Fitting a minibinder to an alphaproteobacterial acetyltransferase

The surface our binder covers is a patchwork of loops, strands and a helix end, where exposed backbone lies beside nonpolar side chains. It belongs to an acetyltransferase from Alphaproteobacteria. All structures and outcomes here are computed, and none has been checked by experiment.

Target sequence: MITYRDAIPTDAAGMSRVLQDIITLTGRQRASDEAFCLRSYIENPANVKCTVAVDEAGQVMGFQSLTIAGPDNAYGTPEGWGSIGTHVSPAAHGRGIGRTLFQHTRAAAEGAGVEQIDASIGADNPEGQGYYGAIGFATWREANGRVQKVFRIAK

Starting binder, 72 residues: QPMTPEEREFARRLAASDAGPREKLKAYRRFLNEHGPKSKSPLMKQLKRDFQPLAIRVSEAFWRENGRAFEQ

Computed backbone of the complex, before any changes:
């Protein structure tokens, strides 16, 4: 049984392990240490929502973050849009975790008055591109080695 | 839709609070996540309108303080 809930500070270690497992599988390098996870996904004041998927043993299987994009963000996301990141353990693929995480994230975006959600995805990450396409995101920009896809929330 | 008891209590706590922008943003986020999808009350509409500018302002301060750590 998989439980979906808001991330809490003690989840930072499990979130770090998920990121590190993805790095090991894909070779795509990124910040992944526990302190980074705590700061970026839990303590970050721009967070709208960060949902973790947890198994019966309390292990983090995946998580999805949504923040409000500022004017000088690192990804070129339009100001006021939501900025999304999705991370699912490779061992947990094929169980619908990413789709269920997005149900929670979409509800939080709607509740916060967010009308567009941007995913900034490496051009070298076809799995991420496929995921966002499958849940309803559409490409709106390709530049600088990245593909950006938007989900538009109906008014 | 009329204001719910939870919305009245939140408005009361917010009005009484001396909290700075970061604490207010946390309170808004928590309340909006829990109640925002289901409510169309005048209070909820106002909170949604106020949330995004506050989030941007606090985010700018956060990234100015933490820009190097966030460059992901």
């Amino acid at each position: 049984m998989i439980t979906y809930r808001d991330a809490i500070p003690t989840d930072a270690a499990g979130m770090s392990r998920v990121l590190q497992d993805i790095i090991t599988l894909t070779g795509r390098q990124r910040a992944s240490d526990e302190a980074f996870c705590l700061r970026s996904y839990i303590e970050n004041p721009a967070n709208v929502k960060c949902t973790v998927a947890v198994d019966e043993a309390g292990q983090v299987m995946g998580f999805q973050s949504l923040t409000i994009a500022g004017p000088d963000n690192a990804y070129g996301t339009p100001e006021g849009w939501g900025s999304i990141g999705t991370h699912v353990s490779p061992a947990a693929h094929g169980r619908g975790i990413g789709r269920t995480l997005f149900q929670h994230t979409r509800a939080a975006a709607e509740g916060a008055g967010v009308e567009q959600i941007d995913a900034s995805i490496g051009a070298d990450n076809p799995e991420g591109q496929g995921y966002y396409g499958a849940i309803g995101f559409a490409t709106w920009r390709e530049a600088n080695g990245r593909v950006q896809k938007v989900f538009r929330i109906a008014k | 839709q009329p204001m719910t008891p939870e919305e009245r209590e939140f408005a009361r706590r917010l009005a009484a609070s001396d909290a700075g922008p970061r604490e207010k943003l946390k309170a808004y986020r928590r309340f909006l996540n829990e109640h925002g999808p289901k409510s169309k009350s005048p209070l909820m509409k106002q909170l949604k309108r106020d949330f995004q500018p506050l989030a941007i302002r606090v985010s700018e301060a956060f990234w100015r303080e933490n820009g190097r750590a966030f460059e992901q």

The binder lays helices 2 and 3 across target Pro45, Val48, Ile68 and Ala112, and its tail reaches target Tyr75. Each design edits the reference, meaning the best binder so far, initially the starting sequence. Edited residues are always the binder's, and the partners they touch are the target's.

Problem: Gln52 hydrogen bonds to the backbone of target Ala112 and Gly113, Ser59 rests on Ala46, and the Gln72 backbone bonds to Tyr75. What do Q52T, S59V and Q72M do?

Solution: Predicted binding is reduced, and the binder cannot be placed reliably. Threonine may fall short of the target backbone, and valine may crowd Ala46.

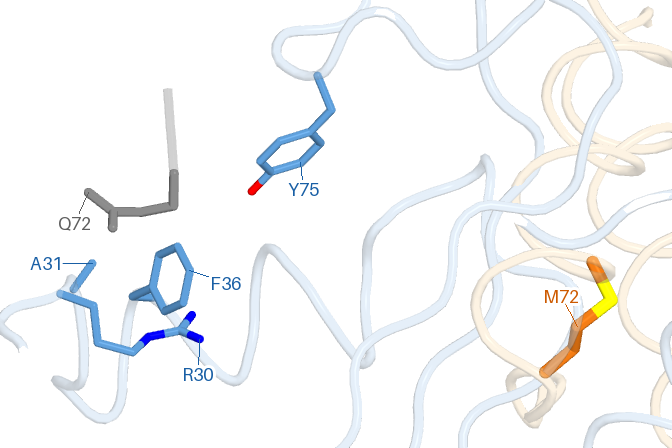
Q72M overlaid on the reference pose, with the old side chain gray, the new one orange, and target Arg30, Ala31, Phe36 and Tyr75 blue. Only one of the repeated predictions is pictured each time, with dashes for its possible hydrogen bonds; only those that persist from model to model count as bonds in the text.

Problem: Loop residue Pro37 touches target Gly111, Phe62 in helix 3 covers Asn44 and Pro45, and Glu71 has no steady partner. How do P37I, F62T and E71K fare?

Solution: We expect a weaker binder. Its pose is uncertain, but threonine probably cannot cover the loop as a ring does.

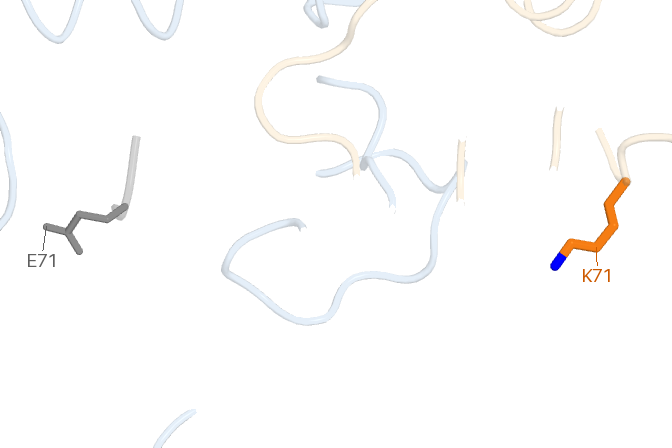
E71K overlaid on the reference pose, with no target residue close enough to draw.

Problem: Phe51 sits against target Val48, Ile68 and Ala112, while Arg22 grazes Pro45 and Ala55 grazes Ile68. What about R22E, F51I and A55G?

Solution: Predicted binding drops, with no dependable pose. Isoleucine may underfill the nonpolar patch, and glycine may loosen helix 3.

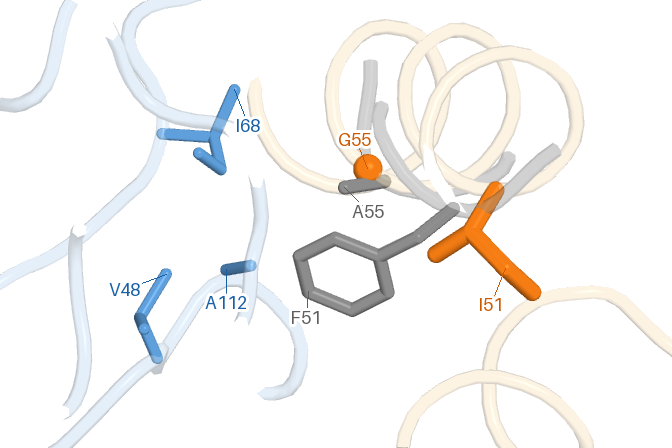
F51I and A55G with target Val48, Ile68 and Ala112.

Problem: Asn33 in helix 2 bonds to the backbone of target Val48, Phe62 covers Asn44 and Pro45, and Ala69 brushes Phe36. What follows from N33Q, F62Q and A69Y?

Solution: This is expected to be a weaker binder, and the start remains the reference. Its contacts are unresolved, though losing the ring at 62 is again a plausible cost.

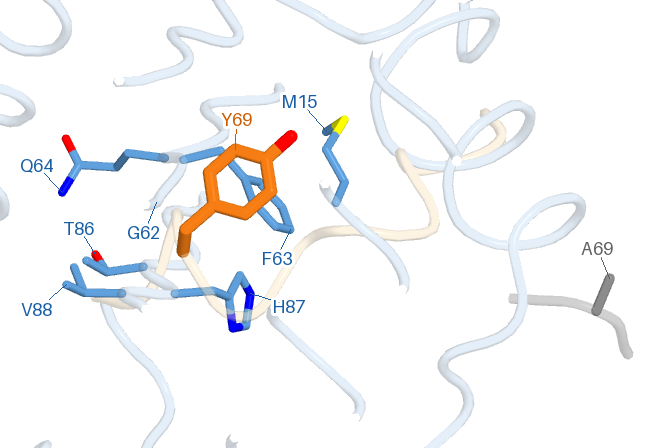
A69Y overlaid on the reference pose, with target residues including Phe63, Gln64 and His87.

Problem: Along helix 3, Ala55 grazes target Ile68, Phe62 covers Asn44 and Pro45, and Asn66 just reaches Arg39. Where do A55V, F62Y and N66H lead?

Solution: Predicted binding is greatly improved, and this becomes the reference. Val55 meets target Ala46 and Ile68, Tyr62 keeps Pro45, and His66 has no steady partner. Binder Ser59 gains a hydrogen bond to the Ala46 backbone, although binder Phe51, Val58 and Trp63 lose some packing. The helix may seat better, but no single edit can take the credit.

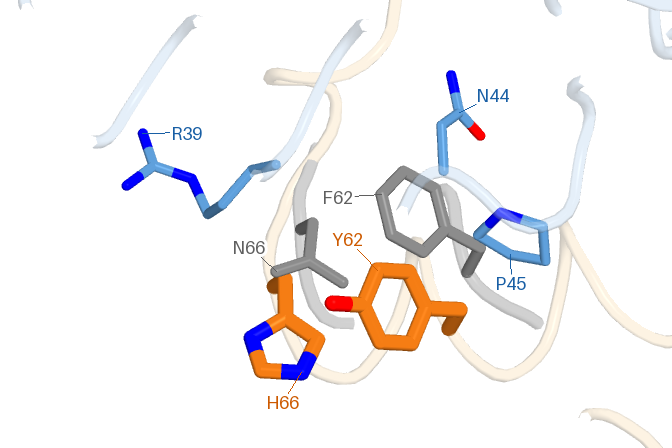
F62Y and N66H with target Arg39, Asn44 and Pro45.

Problem: Asn33 and Gln52 bond to the target backbone at Val48 and Gly113 respectively, and Ala69 skims Arg39 and Ser40. What happens with N33V, Q52M and A69E?

Solution: A much weaker binder is expected, with no trustworthy placement. Neither valine nor methionine can donate a side-chain hydrogen bond, which may matter here.

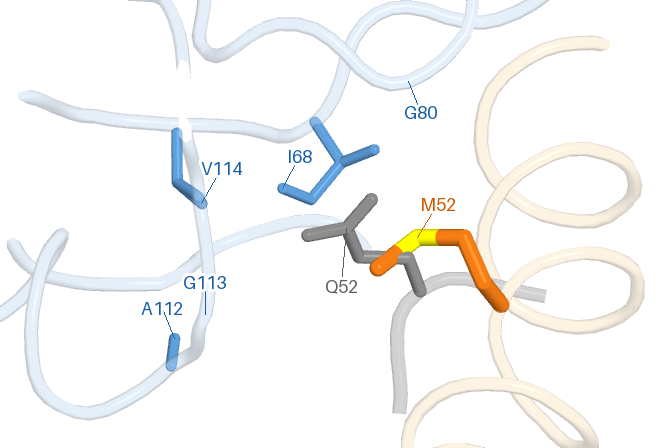
Q52M with target Ile68, Ala112 and Gly113.

Problem: Leu32 touches target Ala112, and Phe70 lies on Ser40 and Asn44. Lys48, in helix 3, bonds to the backbone of target Glu110 and runs along Gly111 to Gly113. How about L32F, K48Y and F70Y?

Solution: Predicted binding falls sharply. No clear pose emerges, but new rings at 32 and 48 might crowd the target's helix end.

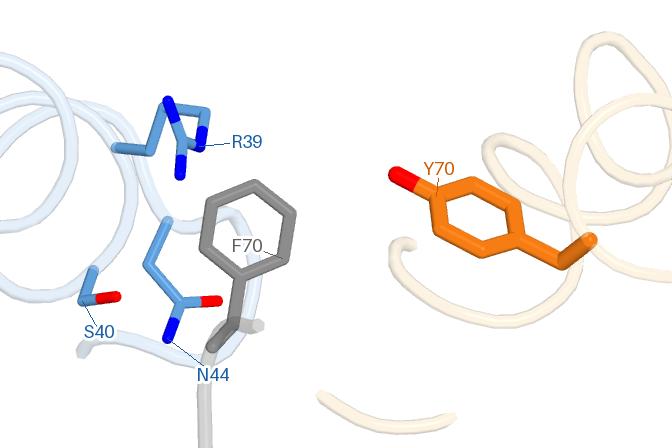
F70Y overlaid on the reference pose, near target Arg39, Ser40 and Asn44.

Problem: Lys48 holds that same helix end, while in the tail Arg68 lacks a steady partner and Ala69 skims target Arg39 and Ser40. What do K48L, R68K and A69M bring?

Solution: They greatly reduce predicted binding and leave the pose in doubt. Leucine cannot make lysine's hydrogen bond, but the contacts do not establish the cause.

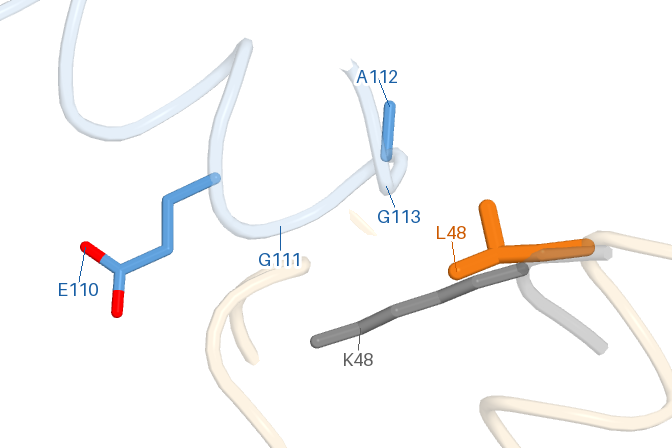
K48L overlaid on the reference pose, beside target Glu110 to Gly113.

Problem: Gln52 bonds to the backbone of target Gly113 and Ser59 to that of Ala46, while Val58 grazes Pro45. What would you expect of Q52D, V58A and S59V?

Solution: The prediction is a far weaker binder with no settled position. Aspartate and valine lack side-chain donors, so both backbone attachments probably go.

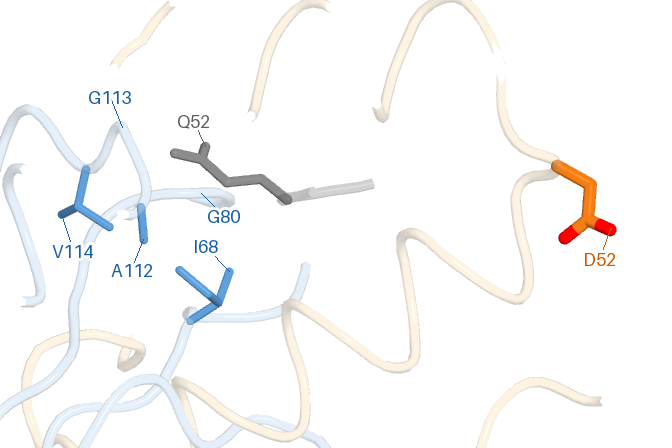
Q52D overlaid on the reference pose, near target Ile68, Ala112 and Gly113.

Problem: Pro37 touches target Gly111, Lys48 spans Glu110 to Gly113, and Phe70 lies on Ser40 and Asn44. How do P37M, K48G and F70T compare?

Solution: Predicted binding is much reduced, and the interface is undefined. Glycine may both remove packing and destabilize helix 3.

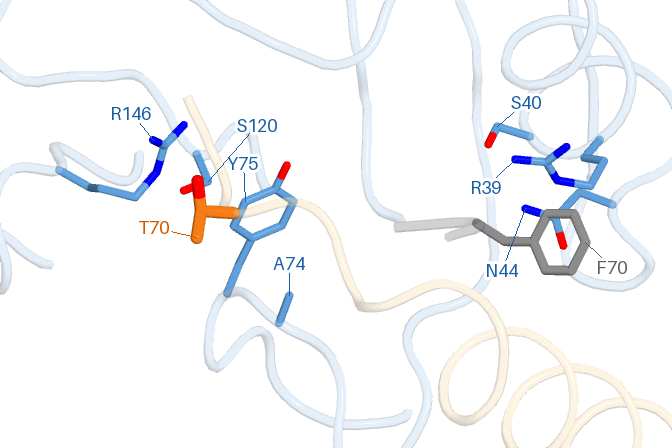
F70T overlaid on the reference pose, with target residues including Arg39, Ser40 and Asn44.

Problem: Lys48 spans the helix end, and Tyr62 covers target Pro45. Gln72 bonds to target Ser65 and Tyr75 and leans on Ile84. What comes of K48M, Y62T and Q72S?

Solution: We expect a much weaker binder. Without a reliable pose, we can only infer that the short replacements at 62 and 72 give up useful contact.

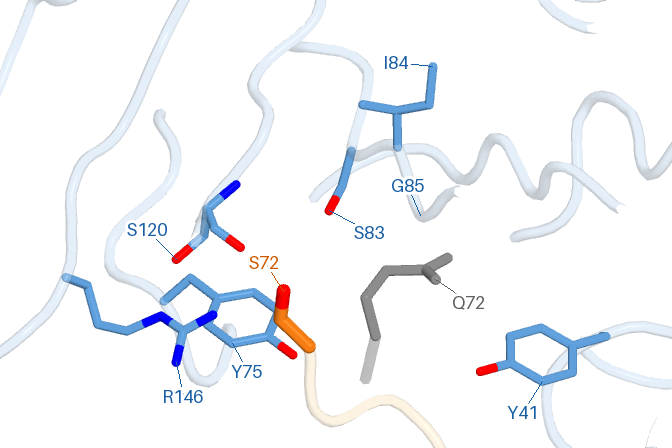
Q72S overlaid on the reference pose, with target residues including Tyr41, Tyr75 and Ile84.

Problem: In helix 3, Pro53 has no steady partner, Val55 meets target Ala46 and Ile68, and Ile56 meets Ile68 and Glu79. What do P53K, V55A and I56L do?

Solution: This is expected to be a much stronger binder, and it becomes the reference. Lys53 makes no steady contact, Ala55 touches only lightly, and Leu56 keeps target Ile68. Binder Arg29 gains a bond to the Pro45 backbone, while binder Asn33 loses its bond to Val48. These contacts hardly explain the gain. Proline interrupts helical hydrogen bonding, so replacing it may steady the helix.

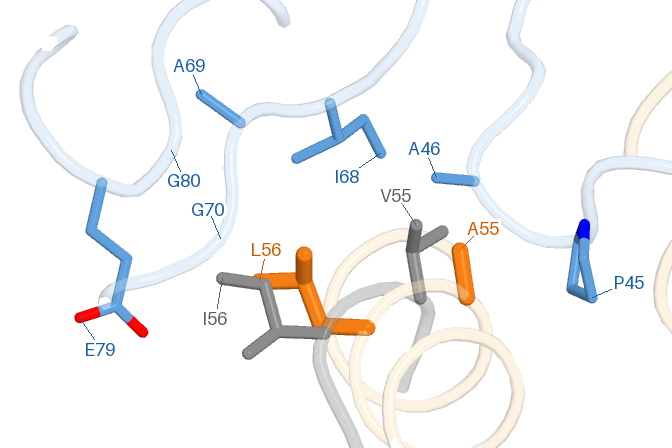
I56L and V55A with target residues including Ala46, Ile68 and Glu79.

Problem: Loop residue Gly36 grazes target Gly111, Ala69 brushes Phe36, and Phe70 now rests on Ser40 and Tyr41. What is the effect of G36I, A69W and F70W?

Solution: Predicted binding is greatly reduced, with no convincing placement. The tryptophans may be too bulky, or the loop may need glycine's flexibility.

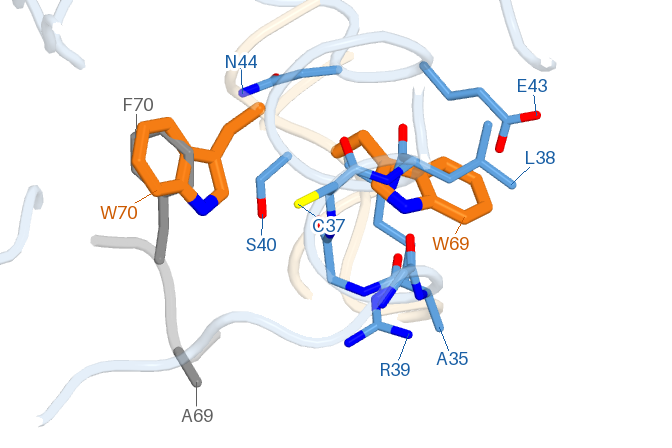
F70W and A69W overlaid on the reference pose, with target residues including Phe36, Arg39 and Ser40.

Problem: Gly36 grazes target Gly111, and Glu71 contacts Arg30 and Tyr41. Gln72 bonds through its backbone to target Arg30, Tyr41, Tyr75 and His87, and through its side chain to Ser83. What about G36Y, E71Q and Q72N?

Solution: A far weaker binder is predicted, its pose unresolved. Asparagine keeps the amide but may lack the reach, and losing the loop glycine could also hurt.

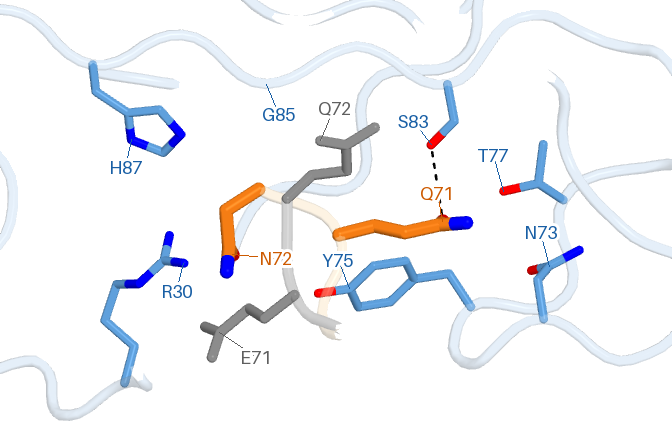
Q72N and E71Q with target residues including Arg30, Tyr75, Ser83 and His87.

Problem: Pro37 touches target Glu110 and Gly111, Lys48 bonds to the Glu110 backbone and lines Gly111 to Gly113, and Phe70 rests on Ser40 and Tyr41. Where do P37A, K48I and F70P take us?

Solution: Predicted binding is improved, and all three edits enter the reference. Ala37 keeps target Glu110, Ile48 only skims Gly111 to Gly113, and Pro70 brushes Ser40 and Asn44. Elsewhere, binder Tyr62 gains a hydrogen bond to target Glu43, and binder Glu71 meets Phe36. Proline may hold the tail in a useful shape. Evidently neither lysine's bond nor the ring at 70 is indispensable.

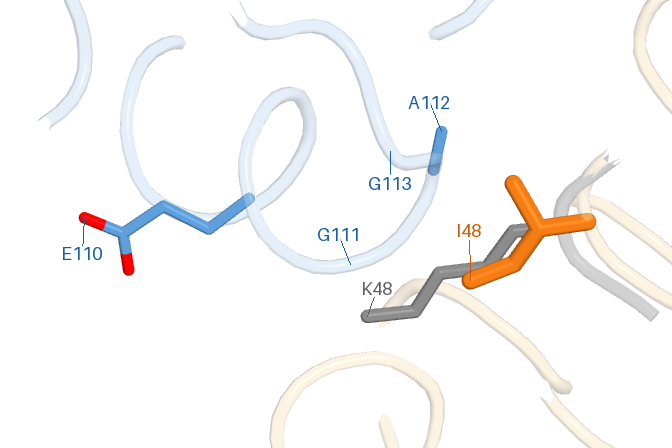
K48I beside target Glu110 to Gly113.

Problem: Ala55 lightly touches target Pro45, Ala46 and Ile68, and Val58 sits on Pro45. Tyr62 covers target Arg39 and Pro45 and bonds to Glu43. How do A55V, V58A and Y62F fare?

Solution: Predicted binding drops steeply. Val55 meets target Ala46 and Ile68, Ala58 keeps Pro45, and Phe62 lies against Arg39, Glu43 and Pro45 without the hydrogen bond. Binder Phe51, Ser59 and Trp63 each lose some packing. Since Val55 earlier accompanied a large gain, the missing hydroxyl or the smaller residue at 58 seems the likelier cause.

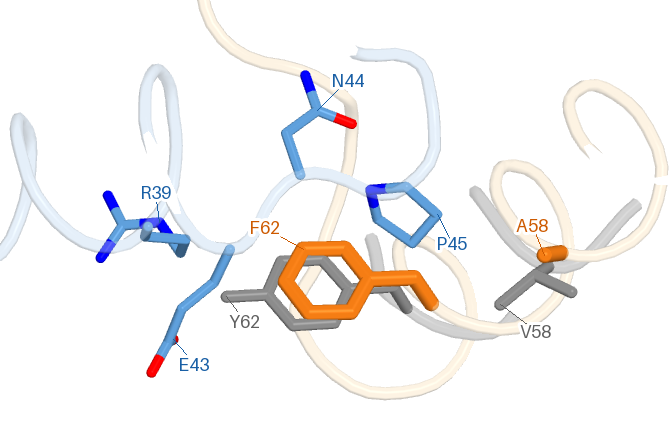
Y62F and V58A with target Arg39, Glu43, Asn44 and Pro45.

Problem: Gln52 touches target Ile68 and bonds to the Ala112 and Gly113 backbone, and His66 leans on Arg39. The Gln72 side chain bonds to target Ser65, Thr67 and the backbone of Ser83 and Gly85. What follows from Q52Y, H66W and Q72S?

Solution: The design is expected to be a much weaker binder and has no dependable pose. Tyrosine and serine probably cannot reproduce the glutamines' hydrogen bonding geometry.

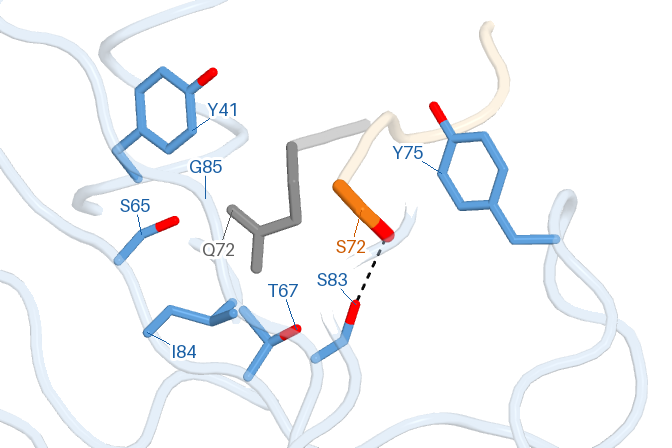
Q72S with target residues including Ser65, Thr67, Ser83 and Gly85.

Problem: Ala55 lightly touches target Pro45, Ala46 and Ile68, Ser59 sits against Pro45 and Ala46, and Gln72 occupies its polar site by Ser65. What happens with A55I, S59L and Q72Y?

Solution: Predicted binding is much reduced. The placement is uncertain, but every replacement is larger, so crowding is plausible.

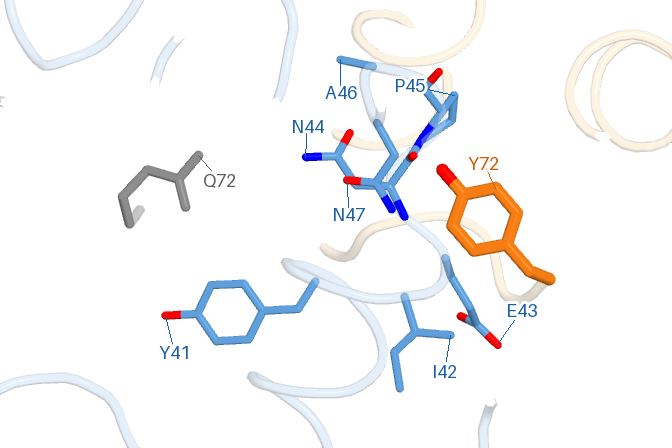
Q72Y overlaid on the reference pose, with target Tyr41 to Asn47.

Problem: In helix 2, Leu32 skims target Gly111 and Ala112, and Asn33 skims Lys49, Ala107 and Ala108. Val58 sits on target Pro45. What do L32H, N33D and V58L bring?

Solution: We expect a far weaker binder, with no clear pose, so the reference stands. The light helix 2 contacts explain little, though the edits may disturb the binder's own packing.

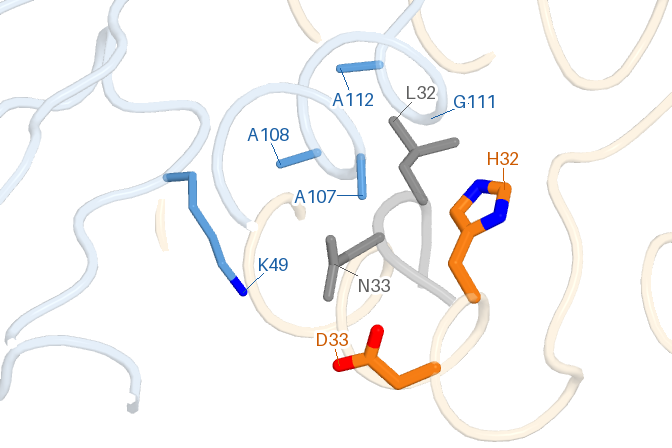
L32H and N33D overlaid on the reference pose, near target Lys49, Ala107, Ala108, Gly111 and Ala112.

The best design overall carries P37A, K48I, P53K, I56L, F62Y, N66H and F70P. It has a confidently modelled interface and is expected to be a much stronger binder than the start.

Final sequence: QPMTPEEREFARRLAASDAGPREKLKAYRRFLNEHGAKSKSPLMKQLIRDFQKLALRVSEAYWREHGRAPEQ

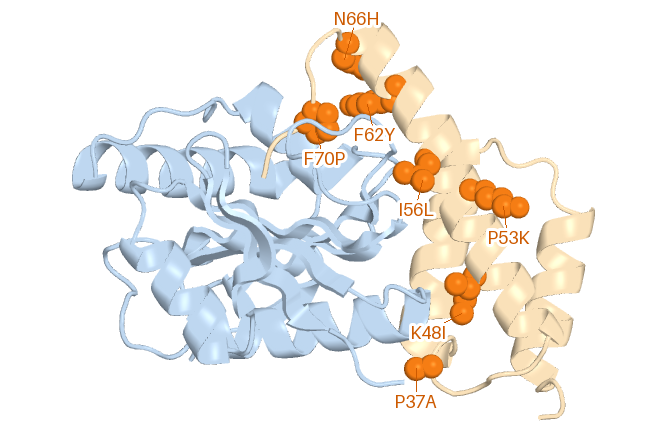
The final complex, with the target pale blue, the binder pale orange, and side chains that differ from the start as orange spheres.

What does this target want from a binder? Because edits always come in groups, each preference is an inference. The predictions favor a helix 3 without proline at 53, presenting nonpolar Phe51 and Leu56 to target Ile68. Around target Pro45 they favor binder Leu25 and Val58, with a small serine at 59. Position 62 suits a ring, preferably tyrosine, whose hydroxyl can reach target Glu43, while neighboring binder Trp63 covers Arg39, Ser40 and Asn44.

Exposed target backbone appears to call for long hydrogen bond donors: binder Arg29 for Pro45 and Asn47, and binder Gln52 for Ala112 and Gly113. In the tail, the predictions favor Glu71 in a salt bridge with target Arg30, and a terminal glutamine nestled among target Ser65, Thr67, Tyr75, Ser83 and Gly85. Binder positions 48 and 70 can make do with light contact, as isoleucine and proline, although other replacements there accompany losses.

The predictions argue against replacing the binder's Gln52 or Gln72, enlarging Ser59, removing the ring at 62, or adding bulk at 36 and 69. They also favor leaving Leu32 and Asn33 alone, since every design that changes either has reduced predicted binding.